Student: Which surface of the target does this minibinder cover? The target is the bacterial integration host factor subunit beta: MTKSEIINIVAEGTGLTKVETAAVVDGFLATISYSLATGNNVTLRGFGSFRVVDRSGRNGINPKTGREMNVPPHKAPVFKASKELRRSVESGLEVVKLD

The starting design is: GKRNYDIADILLGVLVAFFHKEKVRGLEAGARRIGRVIERLAASLSSETARGLAAEYRKIRAGDAAELRDEVRSFFKSLSPTYLFLYEFAMSQ

Predicted structure:
Amino acid sequence: MTKSEIINIVAEGTGLTKVETAAVVDGFLATISYSLATGNNVTLRGFGSFRVVDRSGRNGINPKTGREMNVPPHKAPVFKASKELRRSVESGLEVVKLD
Amino acid sequence: GKRNYDIADILLGVLVAFFHKEKVRGLEAGARRIGRVIERLAASLSSETARGLAAEYRKIRAGDAAELRDEVRSFFKSLSPTYLFLYEFAMSQ
Repeated sequence: MTKSEIINIVAEGTGLTKVETAAVVDGFLATISYSLATGNNVTLRGFGSFRVVDRSGRNGINPKTGREMNVPPHKAPVFKASKELRRSVESGLEVVKLD
Repeated sequence: GKRNYDIADILLGVLVAFFHKEKVRGLEAGARRIGRVIERLAASLSSETARGLAAEYRKIRAGDAAELRDEVRSFFKSLSPTYLFLYEFAMSQ
């Protein structure tokens, strides 16, 4: 499912135009990105959380060249699914309720 | 310090900010459409942030949106830098 398809579904369900829906979706995504970039988490109850974690540096092997490469310490965005979402996916029968 | 934002509150914030933008630009049909969504979403939320956003929405709806620009921006800023960011994002669109 693409962003465009999501926008169409949301516009139909809310009564917003597609243009209005796209703008709100873009603002929503930009805000999540800004929150993570500034070191803050975003949680959706019953679904999961977007978090920033620290990754330690390591030395590894470049799979394309076979040569050693250094991966320096860095921050990474991660998503942690809630128990409810994990169970929904495992069963294939339940829809996660949001709000 | 590190914060943990509620995504439903962020969504309400984005909607209220875009509502304000539509009102400032005189786009009353768009404002009305967004306002109906705000009212439905806000009714399902109970956080202090959501109550504040709903109150701000009502001020914008009842008042002069252009004259309220500084007050509404200050409200979003008072919530956090993230809420100020989303307000300014919406107003720039």

Tutor: It covers a helix face running from target E20 to T38, nearby loops, and the strand from N41 to L44. The structures are computed, as are the binding verdicts drawn from them; nothing is measured.

Student: Binder D6 only grazes target T43. How does D to S at position 6 rate: better, worse or equivalent?

Tutor: Worse, by prediction. The variant has no reliable pose, and that faint contact does not explain the loss.

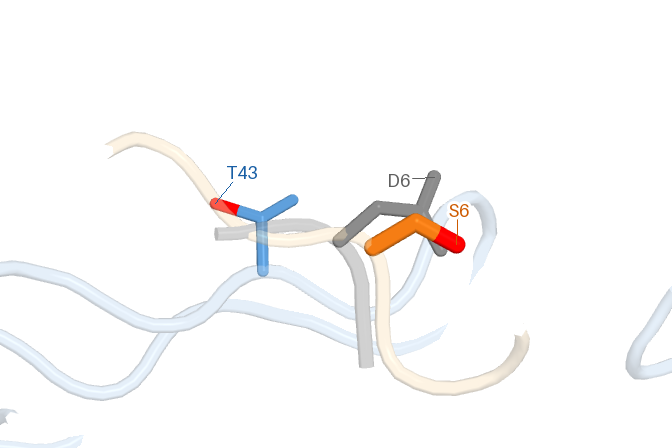
D to S at position 6 is overlaid on the earlier pose near target T43, with the old side chain gray, the new orange and target residues blue. Each close-up shows one of several predicted models, with close polar atoms joined by dashes; the text counts only contacts that most of the models share.

Student: Binder L86 rests against target T31. Does L to A at position 86 make a stronger binder?

Tutor: Yes, it is predicted to be far stronger, and it becomes the working design. Alanine still meets T31, so the smaller side chain may let the helices settle together more easily.

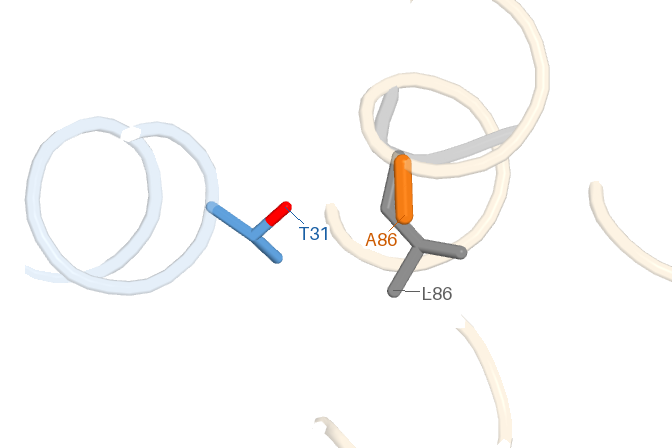
L to A at position 86 appears beside target T31.

Student: Take Y to F at position 5, V to K at position 14 and L to F at position 41. Binder Y5 touches target S35 and N40 and pairs backbones with N41 and T43. Binder V14 meets target V24 and G27, while binder L41 has no steady partner. Do these reduce affinity?

Tutor: Yes, predicted affinity falls sharply, with no dependable pose. Burying lysine against a nonpolar patch could be costly, but no substitution is isolated.

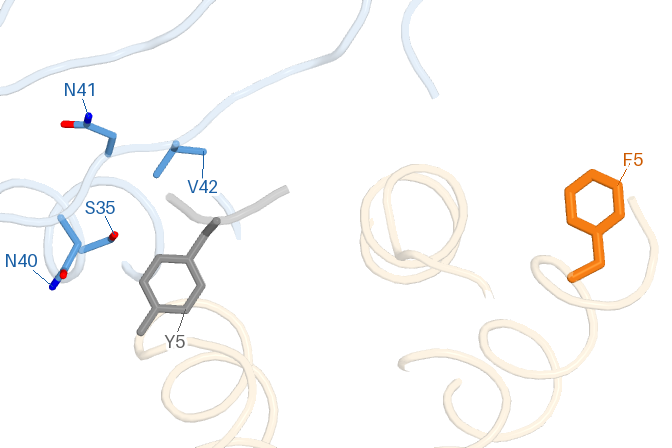
Y to F at position 5 is overlaid near target S35, N40, N41 and V42.

Student: Binder K2 brushes target G39, N40, N41 and V52. Is K to Q at position 2 poorer than the working design?

Tutor: No, it is predicted to be equivalent, so lysine stays. Glutamine hydrogen-bonds to the G39 backbone, perhaps merely replacing a bond to water.

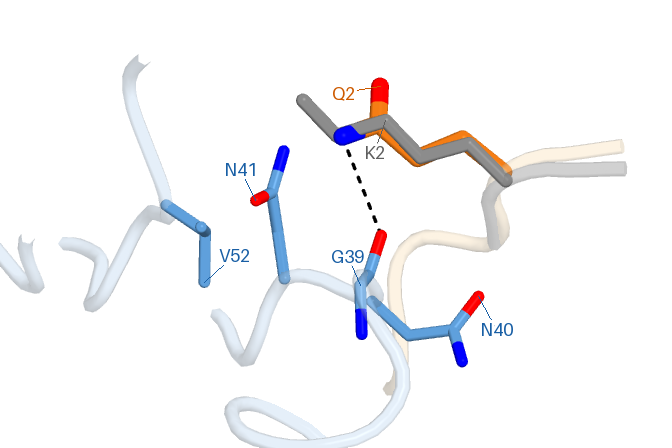
K to Q at position 2 appears with target G39, N40, N41 and V52.

Student: With Y to N at position 5, replacing the ring against target S35 and N40, would the binder hold more firmly?

Tutor: No, far less firmly in the prediction, which finds no convincing placement. The ring may support the backbone pairing in a way short asparagine cannot.

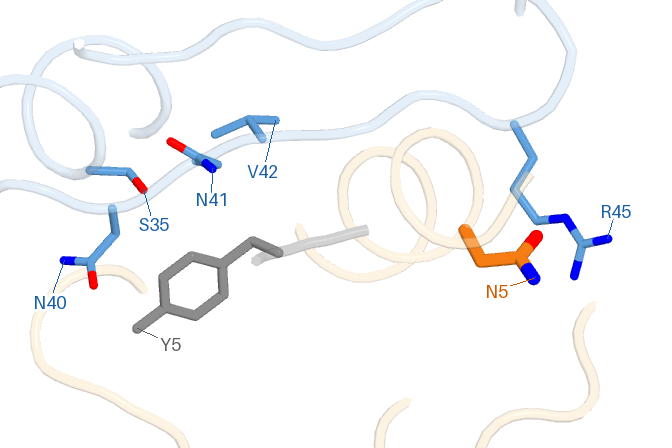
Y to N at position 5 is overlaid near target S35, N40 and N41.

Student: Binder F89 lies against target D26, G27 and A30. How do you evaluate F to Y at position 89?

Tutor: As equivalent in modelled binding, so phenylalanine stays. Tyrosine covers the same residues, suggesting that its hydroxyl adds little.

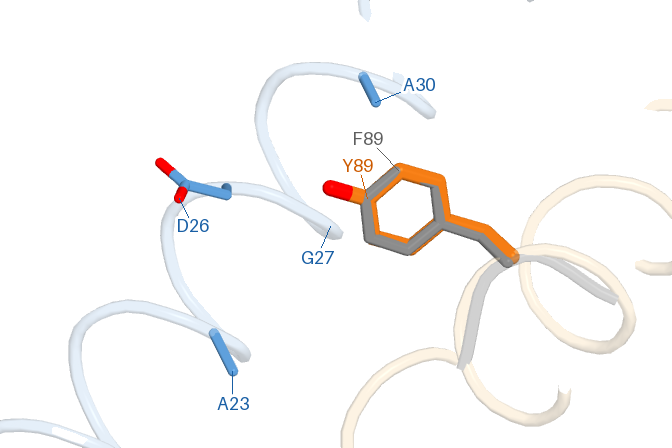
F to Y at position 89 appears with target D26, G27 and A30.

Student: Binder F85 sits against target A30, T31 and Y34. Is the variant with F to D at position 85 stronger?

Tutor: No, it is predicted to be much weaker and lacks a reliable pose. A small charged group probably cannot replace a ring on this largely nonpolar patch.

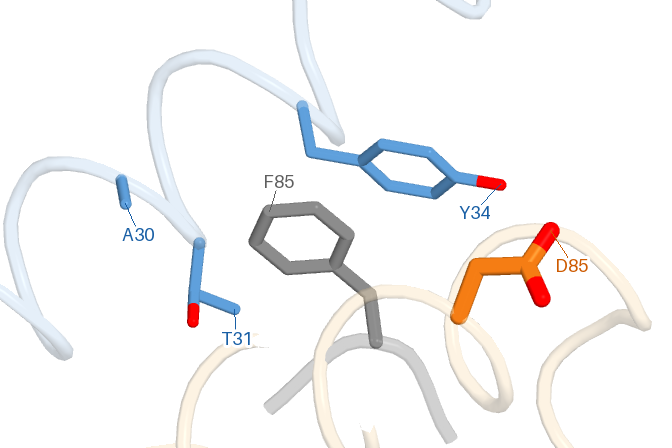
F to D at position 85 is overlaid near target A30, T31 and Y34.

Student: Binder L41 makes no consistent target contact. Does L to M at position 41 reduce affinity?

Tutor: No, computed affinity is about unchanged, and leucine stays. Methionine is similarly hydrophobic and also finds no steady partner.

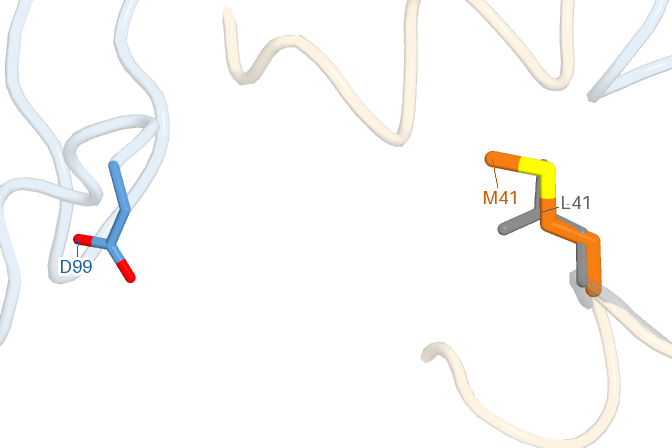
L to M at position 41 appears with target D99.

Student: Binder V14 touches target V24 and G27. Does V to I at position 14 give a poorer binder?

Tutor: No, an equivalent one by prediction, so valine stays. Isoleucine also reaches target F28, apparently without benefit.

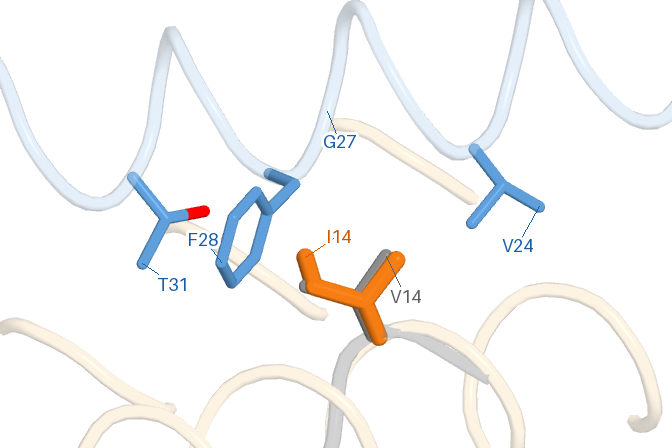
V to I at position 14 appears with target V24, G27, F28 and T31.

Student: Consider I to A at position 7, I to V at position 34 and S to D at position 46. Binder I7 contacts target F28, I32, V42, T43 and L44, pairing backbones with T43. Binder I34 grazes target L16, and binder S46 has no steady contact. Would this variant hold more firmly?

Tutor: Yes, more firmly as modelled, and all three enter the working design. Binder A7 keeps target F28, L44 and the backbone bond, while contacts at the other two positions are unchanged. Alanine might ease crowding beside the strand, but the credit belongs to the set.

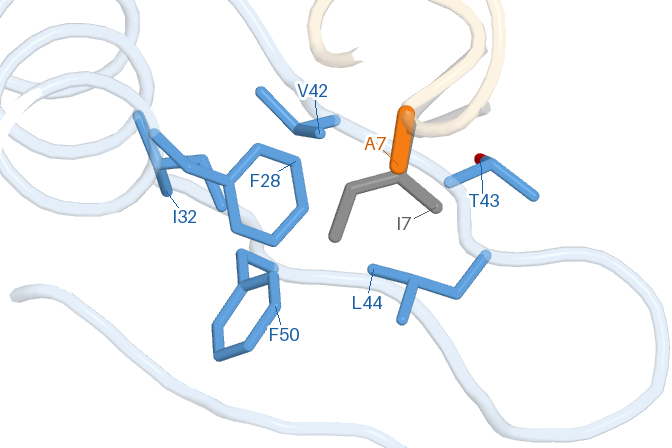
I to A at position 7 appears with target F28, I32, V42, T43 and L44.

Student: Binder K2 now skims target G39 and N40. Is Y any better, worse or equivalent, with K to Y at position 2?

Tutor: Equivalent in the prediction, so lysine remains. Tyrosine skims the same loop, probably too loosely to matter.

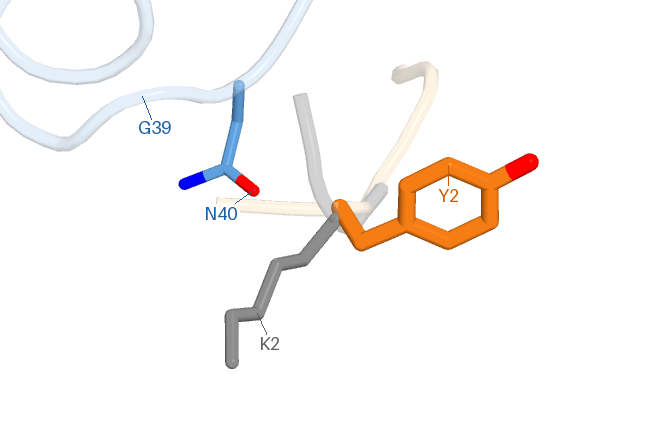
K to Y at position 2 appears with target G39 and N40.

Student: Binder Y5 still leans on target S35 and N40. Does Y to T at position 5 strengthen binding?

Tutor: No, predicted binding is far weaker, with no trustworthy pose. Threonine generally suits strands, so the missing ring is the likelier cause.

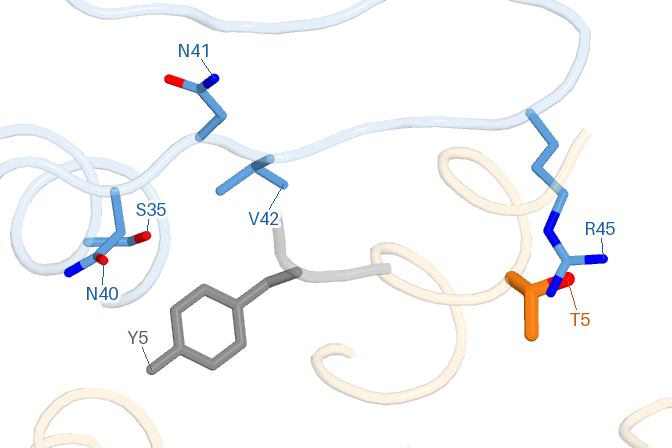
Y to T at position 5 is overlaid near target S35, N40 and N41.

Student: Take G to H at position 1, A to N at position 7 and R to D at position 33. Binder G1 brushes target N40, and binder A7 meets target F28, L44 and the T43 backbone. Binder R33 touches target L16 and forms a salt bridge with E20. Does affinity drop?

Tutor: Yes, computed affinity drops steeply, and the placement is uncertain. Aspartate could repel E20, and asparagine may suit the nonpolar pocket poorly, but their effects cannot be separated.

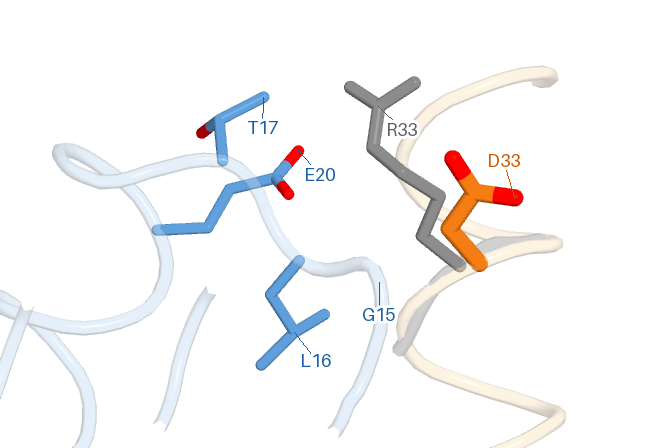
R to D at position 33 is overlaid near target L16, T17 and E20.

Student: Consider N to S at position 4, T to I at position 82 and F to I at position 89. Binder N4 touches target N41 and hydrogen-bonds to T43. Binder T82 grazes target T31, Y34, S35 and T38, and binder F89 covers target D26, G27 and A30. Is this variant poorer?

Tutor: Yes, it is predicted to be a far poorer binder, without a settled pose. Losing the hydrogen bond or the flat ring might matter, though any of the three could be responsible.

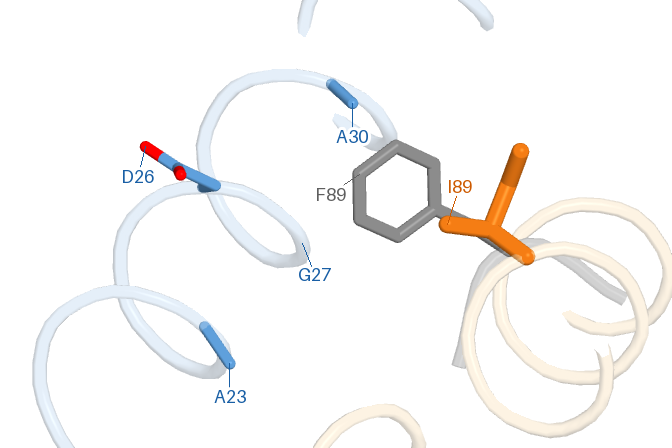
F to I at position 89 is overlaid near target D26, G27 and A30.

Student: Binder F18 meets target E20, A23 and V24. Would F to V at position 18 give a firmer hold?

Tutor: No, the expected hold is about the same, so phenylalanine stays. Valine keeps A23 and V24, and binder K2 settles against target G39. A ring seems dispensable here.

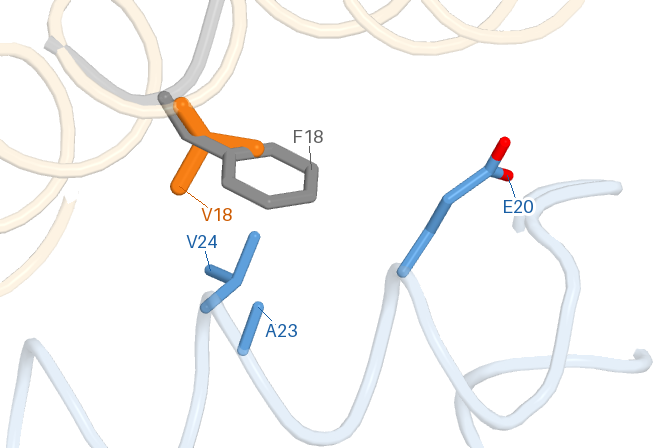
F to V at position 18 appears with target E20, A23 and V24.

Student: How does F to E at position 85 rate, replacing the ring against target A30, T31 and Y34?

Tutor: Far worse for predicted binding, with no reliable placement. Glutamate is longer than aspartate, but presumably pays a similar price for burying charge.

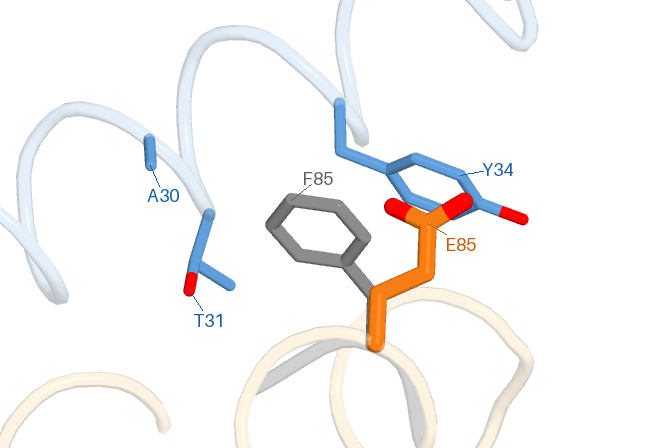
F to E at position 85 is overlaid near target A30, T31 and Y34.

Student: The backbone of binder R3 hydrogen-bonds to target N40 and N41. Does R to Q at position 3 lower affinity?

Tutor: No, modelled affinity holds level, and arginine stays. Glutamine rests against N40 and keeps both bonds, which probably depend little on the side chain.

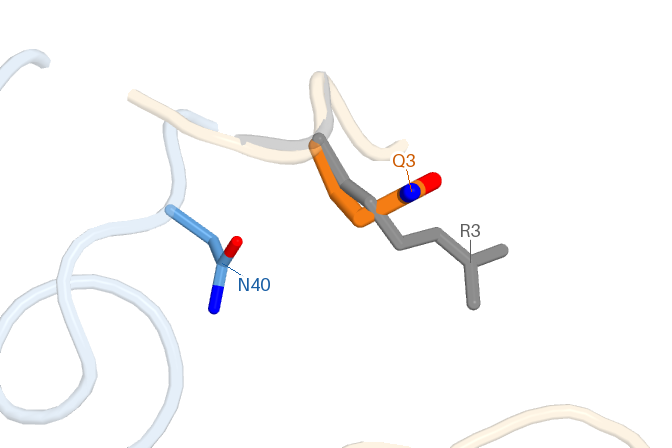
R to Q at position 3 appears beside target N40.

Student: Is the binder poorer with F to R at position 85, where the ring covers target A30, T31 and Y34?

Tutor: Yes, far poorer by prediction, with no convincing pose. Both charges fare badly, suggesting that this patch needs a nonpolar partner.

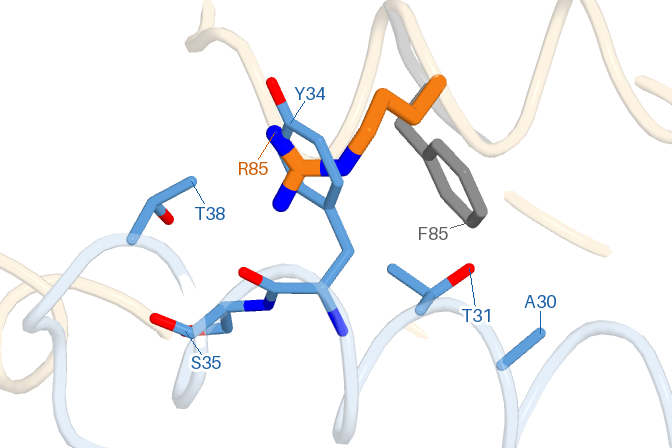
F to R at position 85 is overlaid near target A30, T31 and Y34.

Student: Which design ranks best overall?

Tutor: The one carrying L to A at position 86, I to A at position 7, I to V at position 34 and S to D at position 46. It has a confidently modelled interface and is predicted to bind far better than the start. Its sequence is: GKRNYDAADILLGVLVAFFHKEKVRGLEAGARRVGRVIERLAASLDSETARGLAAEYRKIRAGDAAELRDEVRSFFKSLSPTYLFAYEFAMSQ

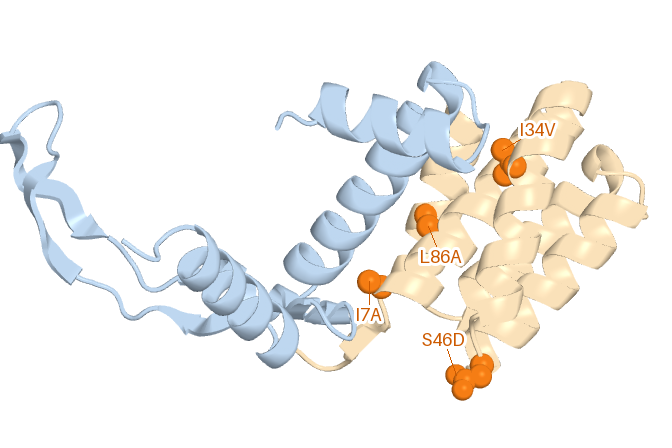
The whole complex shows the target in pale blue and the binder in pale orange, with side chains that differ from the start as orange spheres.

Student: What does this target want from a binder?

Tutor: The predictions favor backbone pairing from binder positions 3, 5 and 7 to target N41 and T43, with tyrosine at 5. They also favor aspartate over serine at 6, where the best design has a salt bridge to target R45.

Along the target helix, they favor nonpolar cover: phenylalanine at binder position 85, alanine rather than leucine at 86, valine or isoleucine at 14, and phenylalanine or tyrosine at 89. Binder I10, L11, L15 and V37 add packing but go untested, while the evidence for N4, A7 and R33 comes only from their contacts and from combined substitutions. Positions 2, 3 and 18 tolerate the changes tried. The clearest things to avoid, as predicted, are a charge at 85 and a small polar side chain at 5.